The starting design was an antibody Fv, modelled against an HTH arsR-type domain-containing protein with loops from both chains gathered around a target helix. Nothing was measured: the structures and the effects on binding are all computed predictions.

Target sequence: MQTQDVLGELNDYAGIFKLLGDPTRLHIMAILNLKELCVCELVELLSLSQSNISQHLAKLRSYSLVRERKEAQWIYYSINWERTTLLKEIMGLIRLDKDEIDAIMSFSRKDKCKI

Starting design: VH: EVQLQESGPSLVKPSQTLSLTCSVTGDSITSGFWSWIRKFPGNKLEYMGYIIDEDDTEYHPSLKSRISITRDTSKNQYYLQLNSVTTEDTATYYCASDGTDVWGAGTTVTVSS VL: DIVLTQSPATLSVTPGDSVSLSCRASQSVSNYLHWYQQKSHESPRLLIKYADTLESGIPSRFSGSGSGTDFTLSINSVETEDFGMYFCQQLYTEISTFGGGTKLEIK

In silico complex, binder last:
């Protein structure tokens, strides 16, 4: 392993830590660790504006931490586990409380994404 | 209700630093993200960048070498600093909340000898 | 960089006409597209968010449609207060971009 390869990998890890160091982005990732969701579902779960959530998702997309999947008029987000093995280890340490987990897992797209 | 107000000089000489202040009322700048946008003569709009906090800013690539966006949470204000201005930086400057889609009234800055 | 191309550059109409303004993105921006109106000496006013959602307080004669790369702002029965500049903005990337604008003017 060459010195520049090691420094490049460390710079990449540092970028991931910086992105996940924001409480809102970390919370988005923790929710997505449980379930693939669209933006409207994240807005409802986090009680933040759609502009705020969309900006955080743009930052996560720019670093390839999330993937998009288009289905009809909806765009769903999920964690990009192939980005780095570090991501599985980080997300494995993050715990949401049981009430939040229950709310996320009971969340129905039809019922929650209605206008 | 969120309100934003720009303040600063209306005239800056070439090679100097343009410094603008955005004063925010009705919401805390510690939540959401806070932007600077400018409109050139001829009606072209450019998104200059935003701040979330001191470690989380992003800038337009063409401005990265000379722009800085900072904040003072105790005053509920955020700032634009644009170094080494030229006459092509003459524009109307707006601050904006991207979380509420609210814009300030704008302040016109002319860069001229 | 995502380039937004608005057309036409200028649209001359008589009050009462119905018009459509185009915004085309160089690559998909999903539904992350806003429309703004700006009159002389005013700040931009948000009309449509996320391609098709009418902002509160905006008259229902305004509507938006499209997704991906092709977007349309429609004004049904233009009124005299509607003349001015119209801009689209994409919010898909961290640093958003704006279209060049369409000037809506009286014929």
């Amino acid at each position: 392993m060459q010195t520049q390869d090691v420094l490049g990998e460390l710079n990449d890890y540092a970028g991931i830590f910086k992105l996940l160091g924001d409480p809102t982005r970390l919370h988005i990732m923790a929710i997505l660790n449980l379930k693939e969701l669209c933006v409207c579902e994240l807005v409802e779960l986090l009680s933040l504006s759609q502009s705020n959530i969309s900006q955080h998702l743009a930052k996560l997309r720019s670093y390839s931490l999330v993937r998009e999947r288009k289905e009809a008029q909806w765009i769903y987000y999920s964690i990009n586990w192939e980005r780095t093995t570090l991501l599985k280890e980080i997300m494995g340490l993050i715990r949401l409380d049981k009430d939040e987990i229950d709310a996320i897992m009971s969340f129905s797209r039809k019922d929650k994404c209605k206008i | 209700e969120v309100q934003l107000q720009e303040s600063g000089p209306s005239l800056v000489k070439p090679s100097q630093t343009l410094s603008l202040t955005c004063s925010v009322t009705g919401d805390s700048i510690t939540s959401g993200f806070w932007s600077w946008i400018r409109k050139f003569p001829g009606n072209k709009l450019e998104y200059m960048g935003y701040i979330i906090d001191e470690d989380d800013t992003e800038y337009h690539p063409s401005l990265k070498s000379r722009i800085s966006i900072t904040r003072d949470t105790s005053k509920n204000q955020y700032y634009l600093q644009l170094n080494s201005v030229t006459t092509e930086d003459t524009a109307t400057y707006y601050c904006a909340s991207d979380g509420t889609d609210v814009w300030g009234a704008g302040t016109t800055v002319t860069v001229s000898s | 960089d995502i380039v937004l191309t608005q057309s036409p550059a200028t649209l001359s109409v008589t009050p009462g006409d119905s018009v459509s303004l185009s915004c085309r993105a160089s690559q998909s921006v999903s539904n992350y597209l806003h429309w703004y109106q700006q009159k002389s000496h005013e700040s931009p006013r948000l009309l449509i968010k996320y391609a098709d959602t009418l902002e509160s307080g905006i008259p229902s004669r305004f509507s938006g449609s499209g997704s991906g790369t092709d977007f349309t702002l429609s004004i049904n029965s233009v009124e005299t207060e509607d003349f001015g500049m119209y801009f689209c903005q994409q919010l898909y990337t961290e640093i958003s971009t704006f279209g060049g604008g369409t000037k809506l003017e009286i014929k």

Binder residues carry H: for the heavy chain or L: for the light, and unprefixed residues are the target's. Numbering runs sequentially along each chain, not by an antibody scheme.

On the heavy side, H:Phe33 and H:Tyr50 lay against Gln55, and the tyrosine hydrogen-bonded to Gln55 and Lys59. H:Asp56 formed salt bridges with Arg25 and Lys59, while both it and H:Asp53 sat near the like-charged Asp22. On the light side, L:Tyr50 met Gln50 and Ser51, L:Tyr32 hydrogen-bonded to Tyr77, L:Tyr92 engaged Arg61 and Glu68, and L:Glu94 lay along the helix from Gln55 to Ser62.

The first mutation was L:serine 30 to valine, in CDR-L1, where the serine only grazed Ile75. It improved predicted binding, and this variant became the current lead. The valine packed against Ile75, whose hydrophobic side chain probably suited a branched, nonpolar neighbour better than a hydroxyl. Elsewhere, H:Phe33 gained packing with His56 and Lys59, and H:Ile52 with Lys59, while H:Tyr50 and L:Glu94 let go of Gln55.

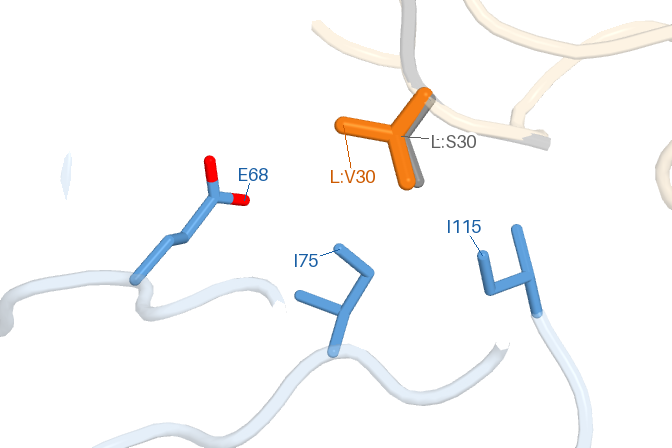
L:serine 30 to valine, with the old side chain gray, the new one orange, and the target's Glu68, Ile75 and Ile115 blue. Here and below, any dashes link polar atoms that lie close in one sampled model; the discussion ignores those that don't recur across predictions.

A variant built from the current lead paired L:tyrosine 32 to leucine with L:aspartate 52 to threonine. The CDR-L1 tyrosine had rested on Ser54 and bonded to Tyr77, while the CDR-L2 aspartate had just brushed Ile115. The variant was by far the weaker predicted binder and was dropped. It could not be placed reliably on the target. Losing the tyrosine's ring and hydroxyl was a plausible cause, but the pairing left the blame undivided.

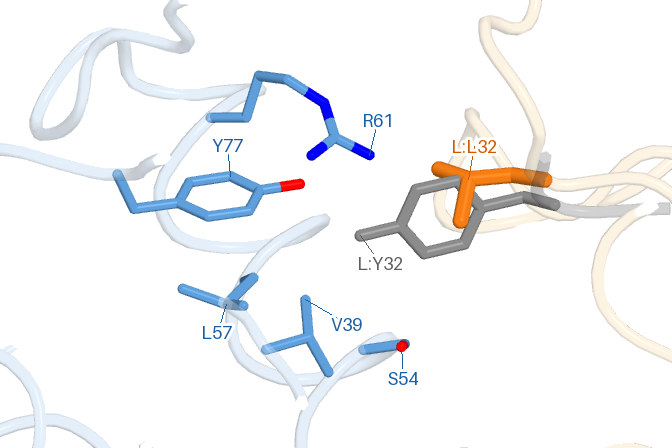
L:tyrosine 32 to leucine, among Val39, Ser54, Leu57, Arg61 and Tyr77.

Next came H:glycine 99 to phenylalanine, in CDR-H3, where the glycine backbone had hydrogen-bonded to Gln55. Calculations indicated that the mutation favored complex formation, and it joined the current lead. Packing against Gln55 replaced the backbone bond, H:Phe33 reached Asn52, and H:Asp98 gained a hydrogen bond to Ser49. The ring likely covered helix surface that glycine, having no side chain, had left open.

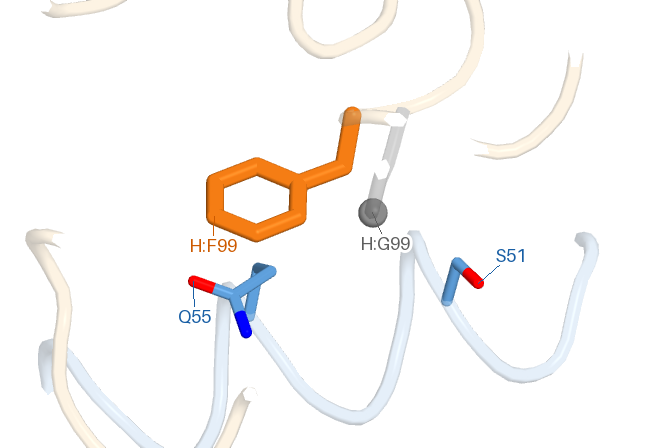
H:glycine 99 to phenylalanine, beside Ser51 and Gln55.

H:aspartate 53 to histidine changed a CDR-H2 residue that lay close to Asp22. In the model, this variant behaved as a severely compromised binder and was discarded. No dependable pose emerged. Removing an acid from beside another acid should ordinarily ease repulsion, so the contacts did not explain the result.

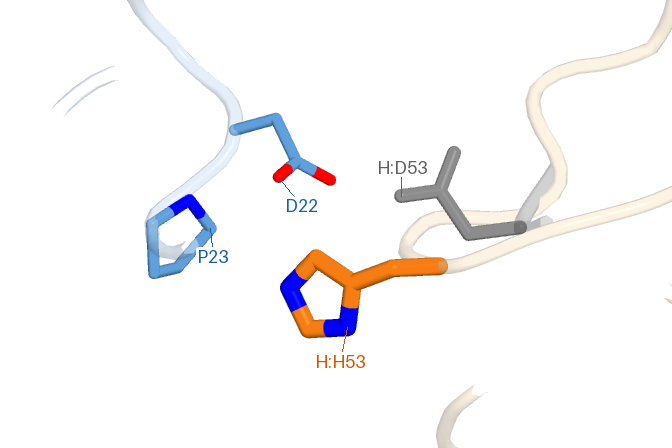
H:aspartate 53 to histidine, laid onto the earlier pose near Asp22 and Pro23.

L:tyrosine 32 to asparagine put a small amide in place of the ring that touched Ser54 and bonded to Tyr77. It greatly weakened predicted binding, and the tyrosine stayed. The variant's position on the target was uncertain. Asparagine can form hydrogen bonds, but it was probably too short to span the same distance or cover the same surface.

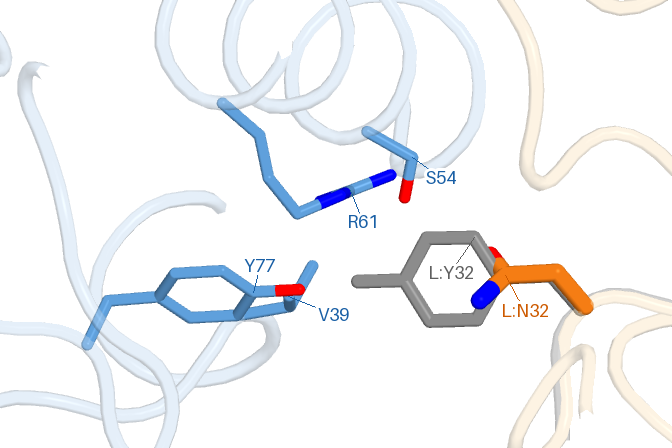
L:tyrosine 32 to asparagine, overlaid on the earlier pose with Val39, Ser54, Arg61 and Tyr77.

Another variant combined L:asparagine 31 to glycine with L:glutamate 94 to threonine. The asparagine had made only glancing contact with Ile115. The glutamate, in CDR-L3, had packed along Ala58, Lys59 and Ser62, with a salt bridge to Lys59 and a hydrogen bond to Ser62. This variant was the stronger predicted binder and became the current lead.

L:Thr94 kept the packing with Ala58 and Lys59 but gave up those polar bonds, and L:Gly31 still only skimmed Ile115. However, L:Tyr32 and L:Tyr50 now packed against Ile115, and L:Asp52 formed a salt bridge with Lys114. Closer engagement of the target's C-terminus may have outweighed the losses, though neither mutation could be credited alone.

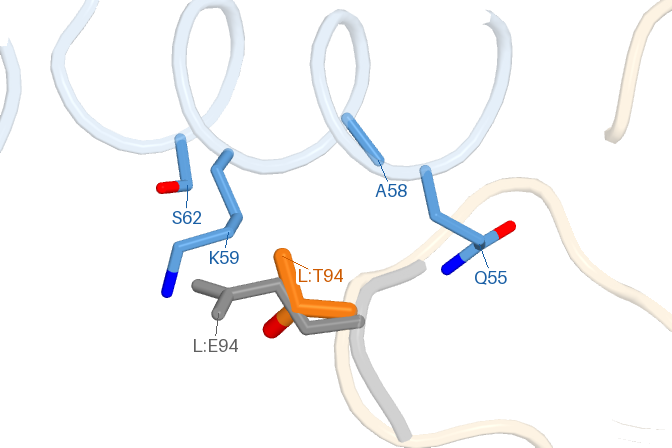
L:glutamate 94 to threonine, beside Gln55, Ala58, Lys59 and Ser62.

H:isoleucine 52 to leucine moved the branch point of a CDR-H2 side chain resting on Lys59. Calculations indicated that this was roughly neutral toward complex formation, and isoleucine was retained. The leucine leaned on His56 instead, apparently trading one contact for another of similar worth.

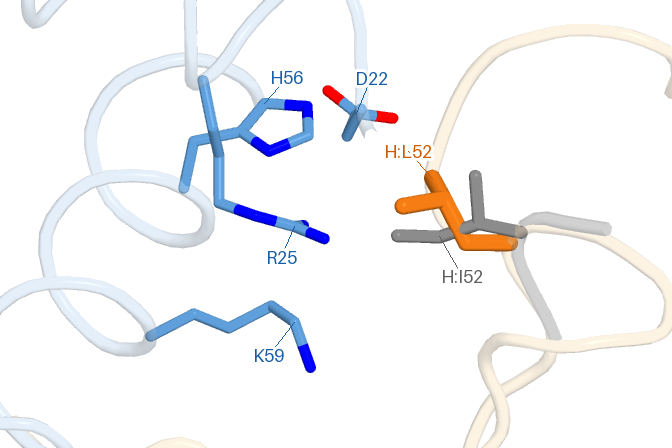
H:isoleucine 52 to leucine, with Asp22, Arg25, His56 and Lys59.

H:tyrosine 50 to phenylalanine removed the CDR-H2 hydroxyl that bonded to Lys59. The modelled variant behaved as a binder about equivalent to the current lead, which stood. The phenylalanine packed against Lys59, suggesting that the hydroxyl was dispensable while an aromatic ring remained.

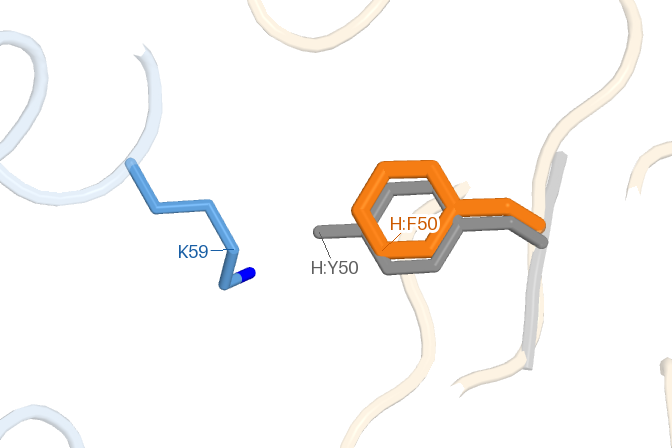
H:tyrosine 50 to phenylalanine, next to Lys59.

L:tyrosine 32 to serine was then tried with L:tyrosine 92 to phenylalanine. The former tyrosine had contacted Ser54, Ile115 and Tyr77. The latter, in CDR-L3, had packed against Arg61 and Glu68, hydrogen-bonding to Glu68 and, through its backbone, to Arg61. Together the mutations sharply weakened predicted binding, and neither was kept. There was no trustworthy pose to inspect. The result fitted the earlier sensitivity of L:Tyr32, so it could not establish what the L:Tyr92 hydroxyl was worth.

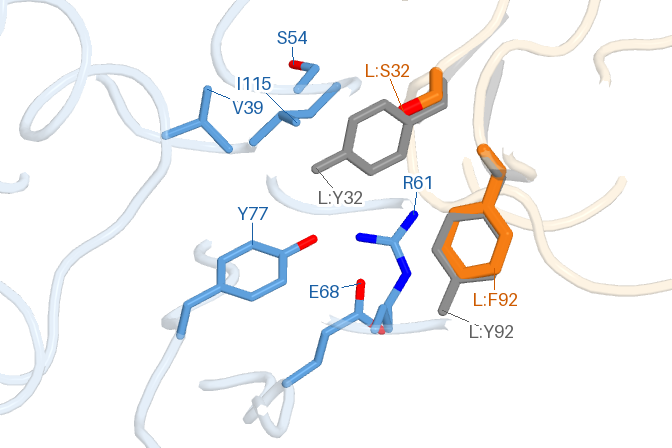
L:tyrosine 32 to serine and L:tyrosine 92 to phenylalanine, laid onto the earlier pose by Ser54, Arg61, Glu68, Tyr77 and Ile115.

H:aspartate 53 to histidine was built again, now on the updated lead, where the aspartate still neighboured Asp22. It was much the weaker predicted binder and was set aside, again without a reliable pose. The aspartate might have supported the loop's shape or its overall negative charge, but no direct contact accounted for its value.

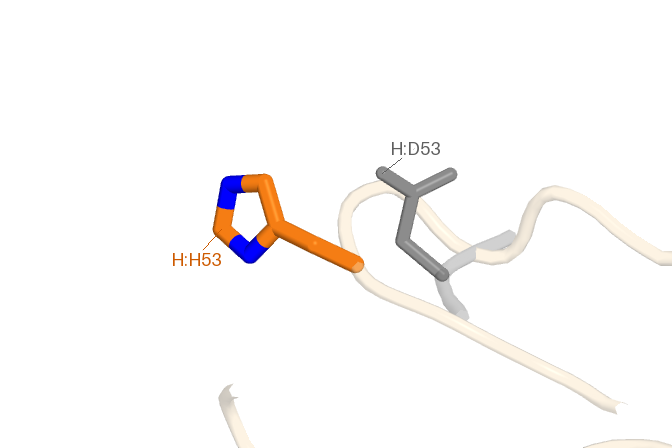
H:aspartate 53 to histidine, overlaid on the earlier pose, with no target residue near enough to draw.

L:tyrosine 32 to leucine also returned, this time alone, replacing the ring that lay against Ser54 and Ile115 and bonded to Tyr77. Calculations indicated that it strongly disfavored complex formation, and the current lead was unchanged. No clear binding geometry was found. Hydrophobic bulk was evidently insufficient here, and the site probably needed tyrosine's reach, flat ring or hydroxyl.

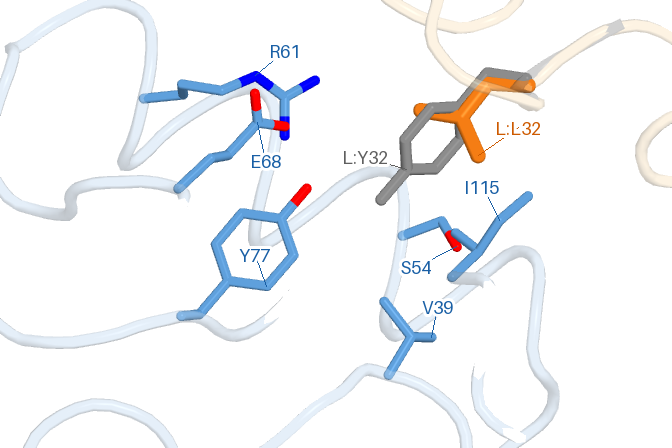
L:tyrosine 32 to leucine, set on the earlier pose amid Val39, Ser54, Arg61, Glu68, Tyr77 and Ile115.

H:aspartate 56 to asparagine neutralized the CDR-H2 acid that paired with Arg25 and Lys59 near Asp22. The variant behaved computationally as a badly compromised binder and was rejected. Its placement was unresolved. Because asparagine nearly matches aspartate in size, the charge was the likely requirement, with attraction to the basic residues outweighing repulsion from Asp22.

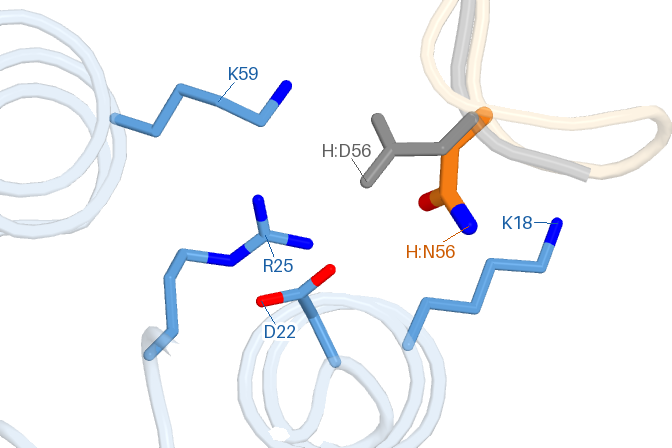
H:aspartate 56 to asparagine, laid onto the earlier pose with Lys18, Asp22, Arg25 and Lys59.

H:phenylalanine 33 to tyrosine came together with H:tyrosine 50 to valine. The CDR-H1 phenylalanine had covered Gln55, His56 and Lys59, and the tyrosine had bonded to Lys59. The pair weakened predicted binding and was not carried forward.

H:Tyr33 hydrogen-bonded to Arg25 and His56 and still packed against Gln55 and His56, but no longer against Lys59, while H:Val50 scarcely reached Gln55. H:Asp101 gained packing with Ser51 and H:Asp56 was no longer close to Asp22, but H:Ile52 lost Lys59 and H:Asp98 lost Ser49. Uncovering Lys59 may have cost more than the new bonds repaid, although neither mutation was tested separately.

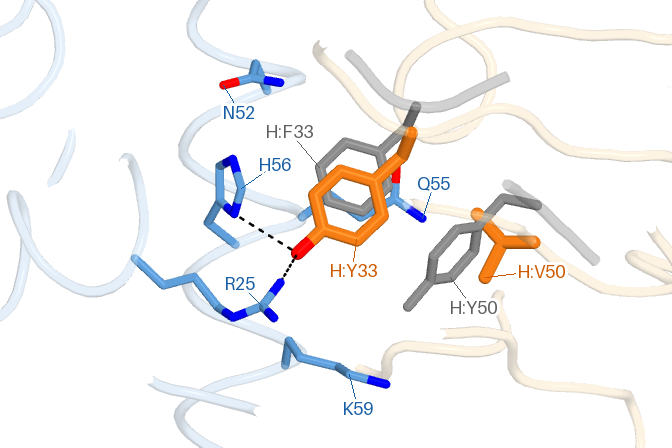
H:phenylalanine 33 to tyrosine and H:tyrosine 50 to valine, with Arg25, Asn52, Gln55, His56 and Lys59.

The L:tyrosine 50 to phenylalanine variant altered a CDR-L2 residue that packed against Gln50 and Ile115 and hydrogen-bonded to the backbone and side chain of Ser51. It was predicted to be neither appreciably stronger nor weaker, so the current lead remained. The ring kept Gln50 but lost Ile115 and Ser51, and the bond from H:Asp98 to Ser49 also disappeared. Those hydrogen bonds seemingly added little, perhaps because water could satisfy the same groups.

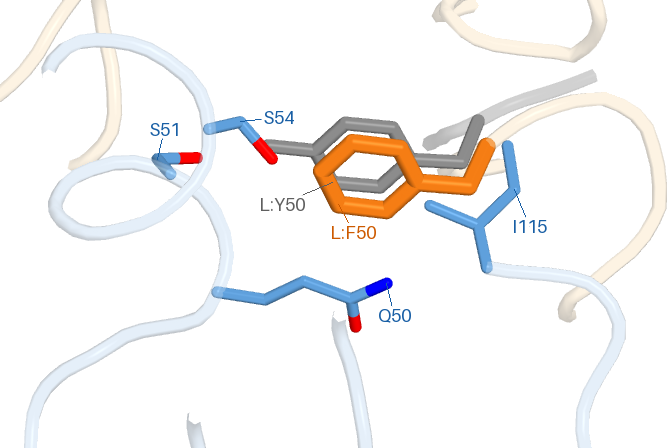
L:tyrosine 50 to phenylalanine, beside Gln50, Ser51, Ser54 and Ile115.

H:aspartate 56 to tyrosine placed a large neutral ring where the carboxylate had bridged Arg25 and Lys59. By calculation, this heavily disfavored complex formation, and the aspartate was kept. The variant had no well-defined pose. As with asparagine, lost charge was the simplest explanation, possibly compounded by crowding.

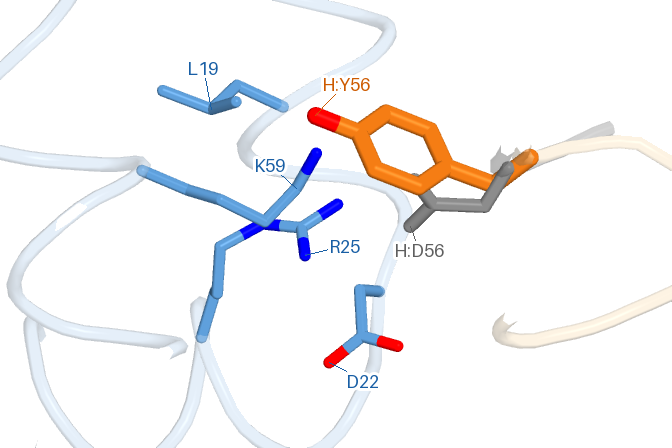
H:aspartate 56 to tyrosine, overlaid on the earlier pose near Leu19, Asp22, Arg25 and Lys59.

H:tyrosine 50 to arginine exchanged a hydrogen-bond partner of Lys59 for a long, basic side chain. The modelled variant behaved as a greatly compromised binder and went no further. It could not be positioned with confidence. Since phenylalanine had been tolerated, the likely trouble was a positive charge beside Lys59, the missing ring, or both.

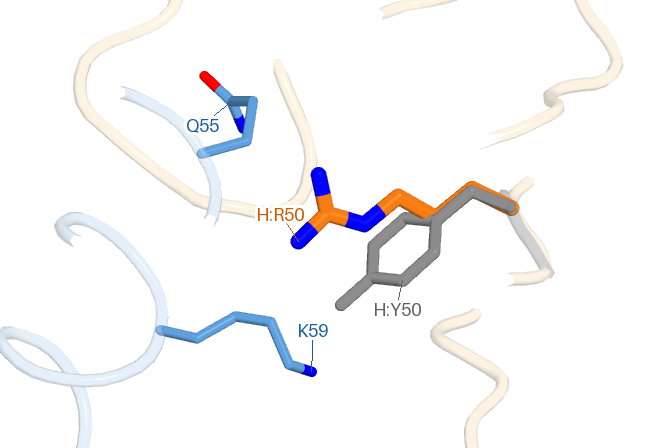
H:tyrosine 50 to arginine, set on the earlier pose beside Gln55 and Lys59.

H:aspartate 56 to serine was combined with H:phenylalanine 99 to proline, changing both the acid paired with Arg25 and Lys59 and the ring lying on Gln55. The combination weakened predicted binding by a wide margin and was dropped. The pose shifted, leaving H:Ser56 without a consistent partner and H:Pro99 only brushing Ser51 and Gln55. H:Ile52 also lost Lys59, and H:Asp98 lost Ser49. The missing charge fitted the other H:Asp56 results, but proline could also have contributed by removing packing and constraining the loop.

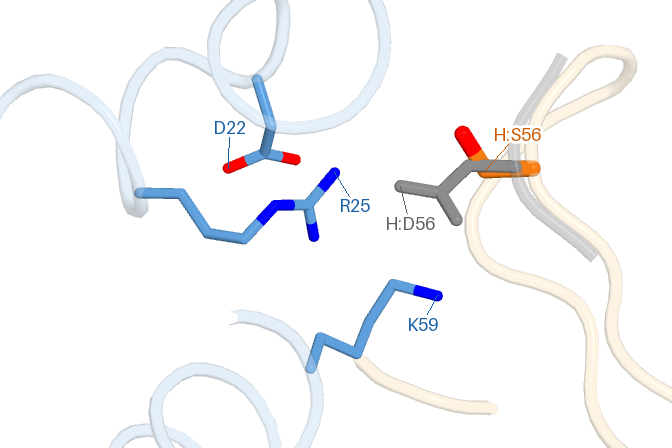
H:aspartate 56 to serine, with Asp22, Arg25 and Lys59.

The best design overall therefore carried L:serine 30 to valine, H:glycine 99 to phenylalanine, L:asparagine 31 to glycine and L:glutamate 94 to threonine. It was predicted to bind far better than the start, with a confidently modelled interface.

Final design: VH: EVQLQESGPSLVKPSQTLSLTCSVTGDSITSGFWSWIRKFPGNKLEYMGYIIDEDDTEYHPSLKSRISITRDTSKNQYYLQLNSVTTEDTATYYCASDFTDVWGAGTTVTVSS VL: DIVLTQSPATLSVTPGDSVSLSCRASQSVVGYLHWYQQKSHESPRLLIKYADTLESGIPSRFSGSGSGTDFTLSINSVETEDFGMYFCQQLYTTISTFGGGTKLEIK

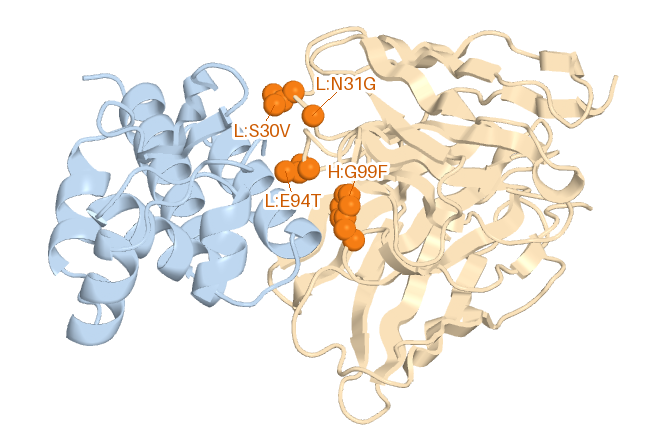
The whole final complex, with the target pale blue, the binder pale orange and the side chains that differ from the start as orange spheres.

Against this target, the predictions favored an acidic CDR-H2 facing Arg25 and Lys59. That meant aspartate at H:56, accompanied in the final model by a salt bridge from H:Glu58 to Lys59, and aspartate over histidine at H:53, for reasons that stayed unclear. They also favored tyrosine at L:32 against Ser54, Tyr77 and Ile115, a small hydrophobic side chain at L:30 against Ile75, and aromatic cover of the helix around Gln55 and Lys59 from H:33, H:50 and H:99. Glycine at L:31 and threonine at L:94 were favored as a pair, and L:Tyr92 held Arg61 and Glu68, though it was never varied alone.

The predictions tolerated phenylalanine at either H:50 or L:50, and leucine at H:52. They argued against shrinking L:Tyr32, placing arginine at H:50 beside Lys59, or removing the CDR-H2 aspartates merely because they sat near Asp22.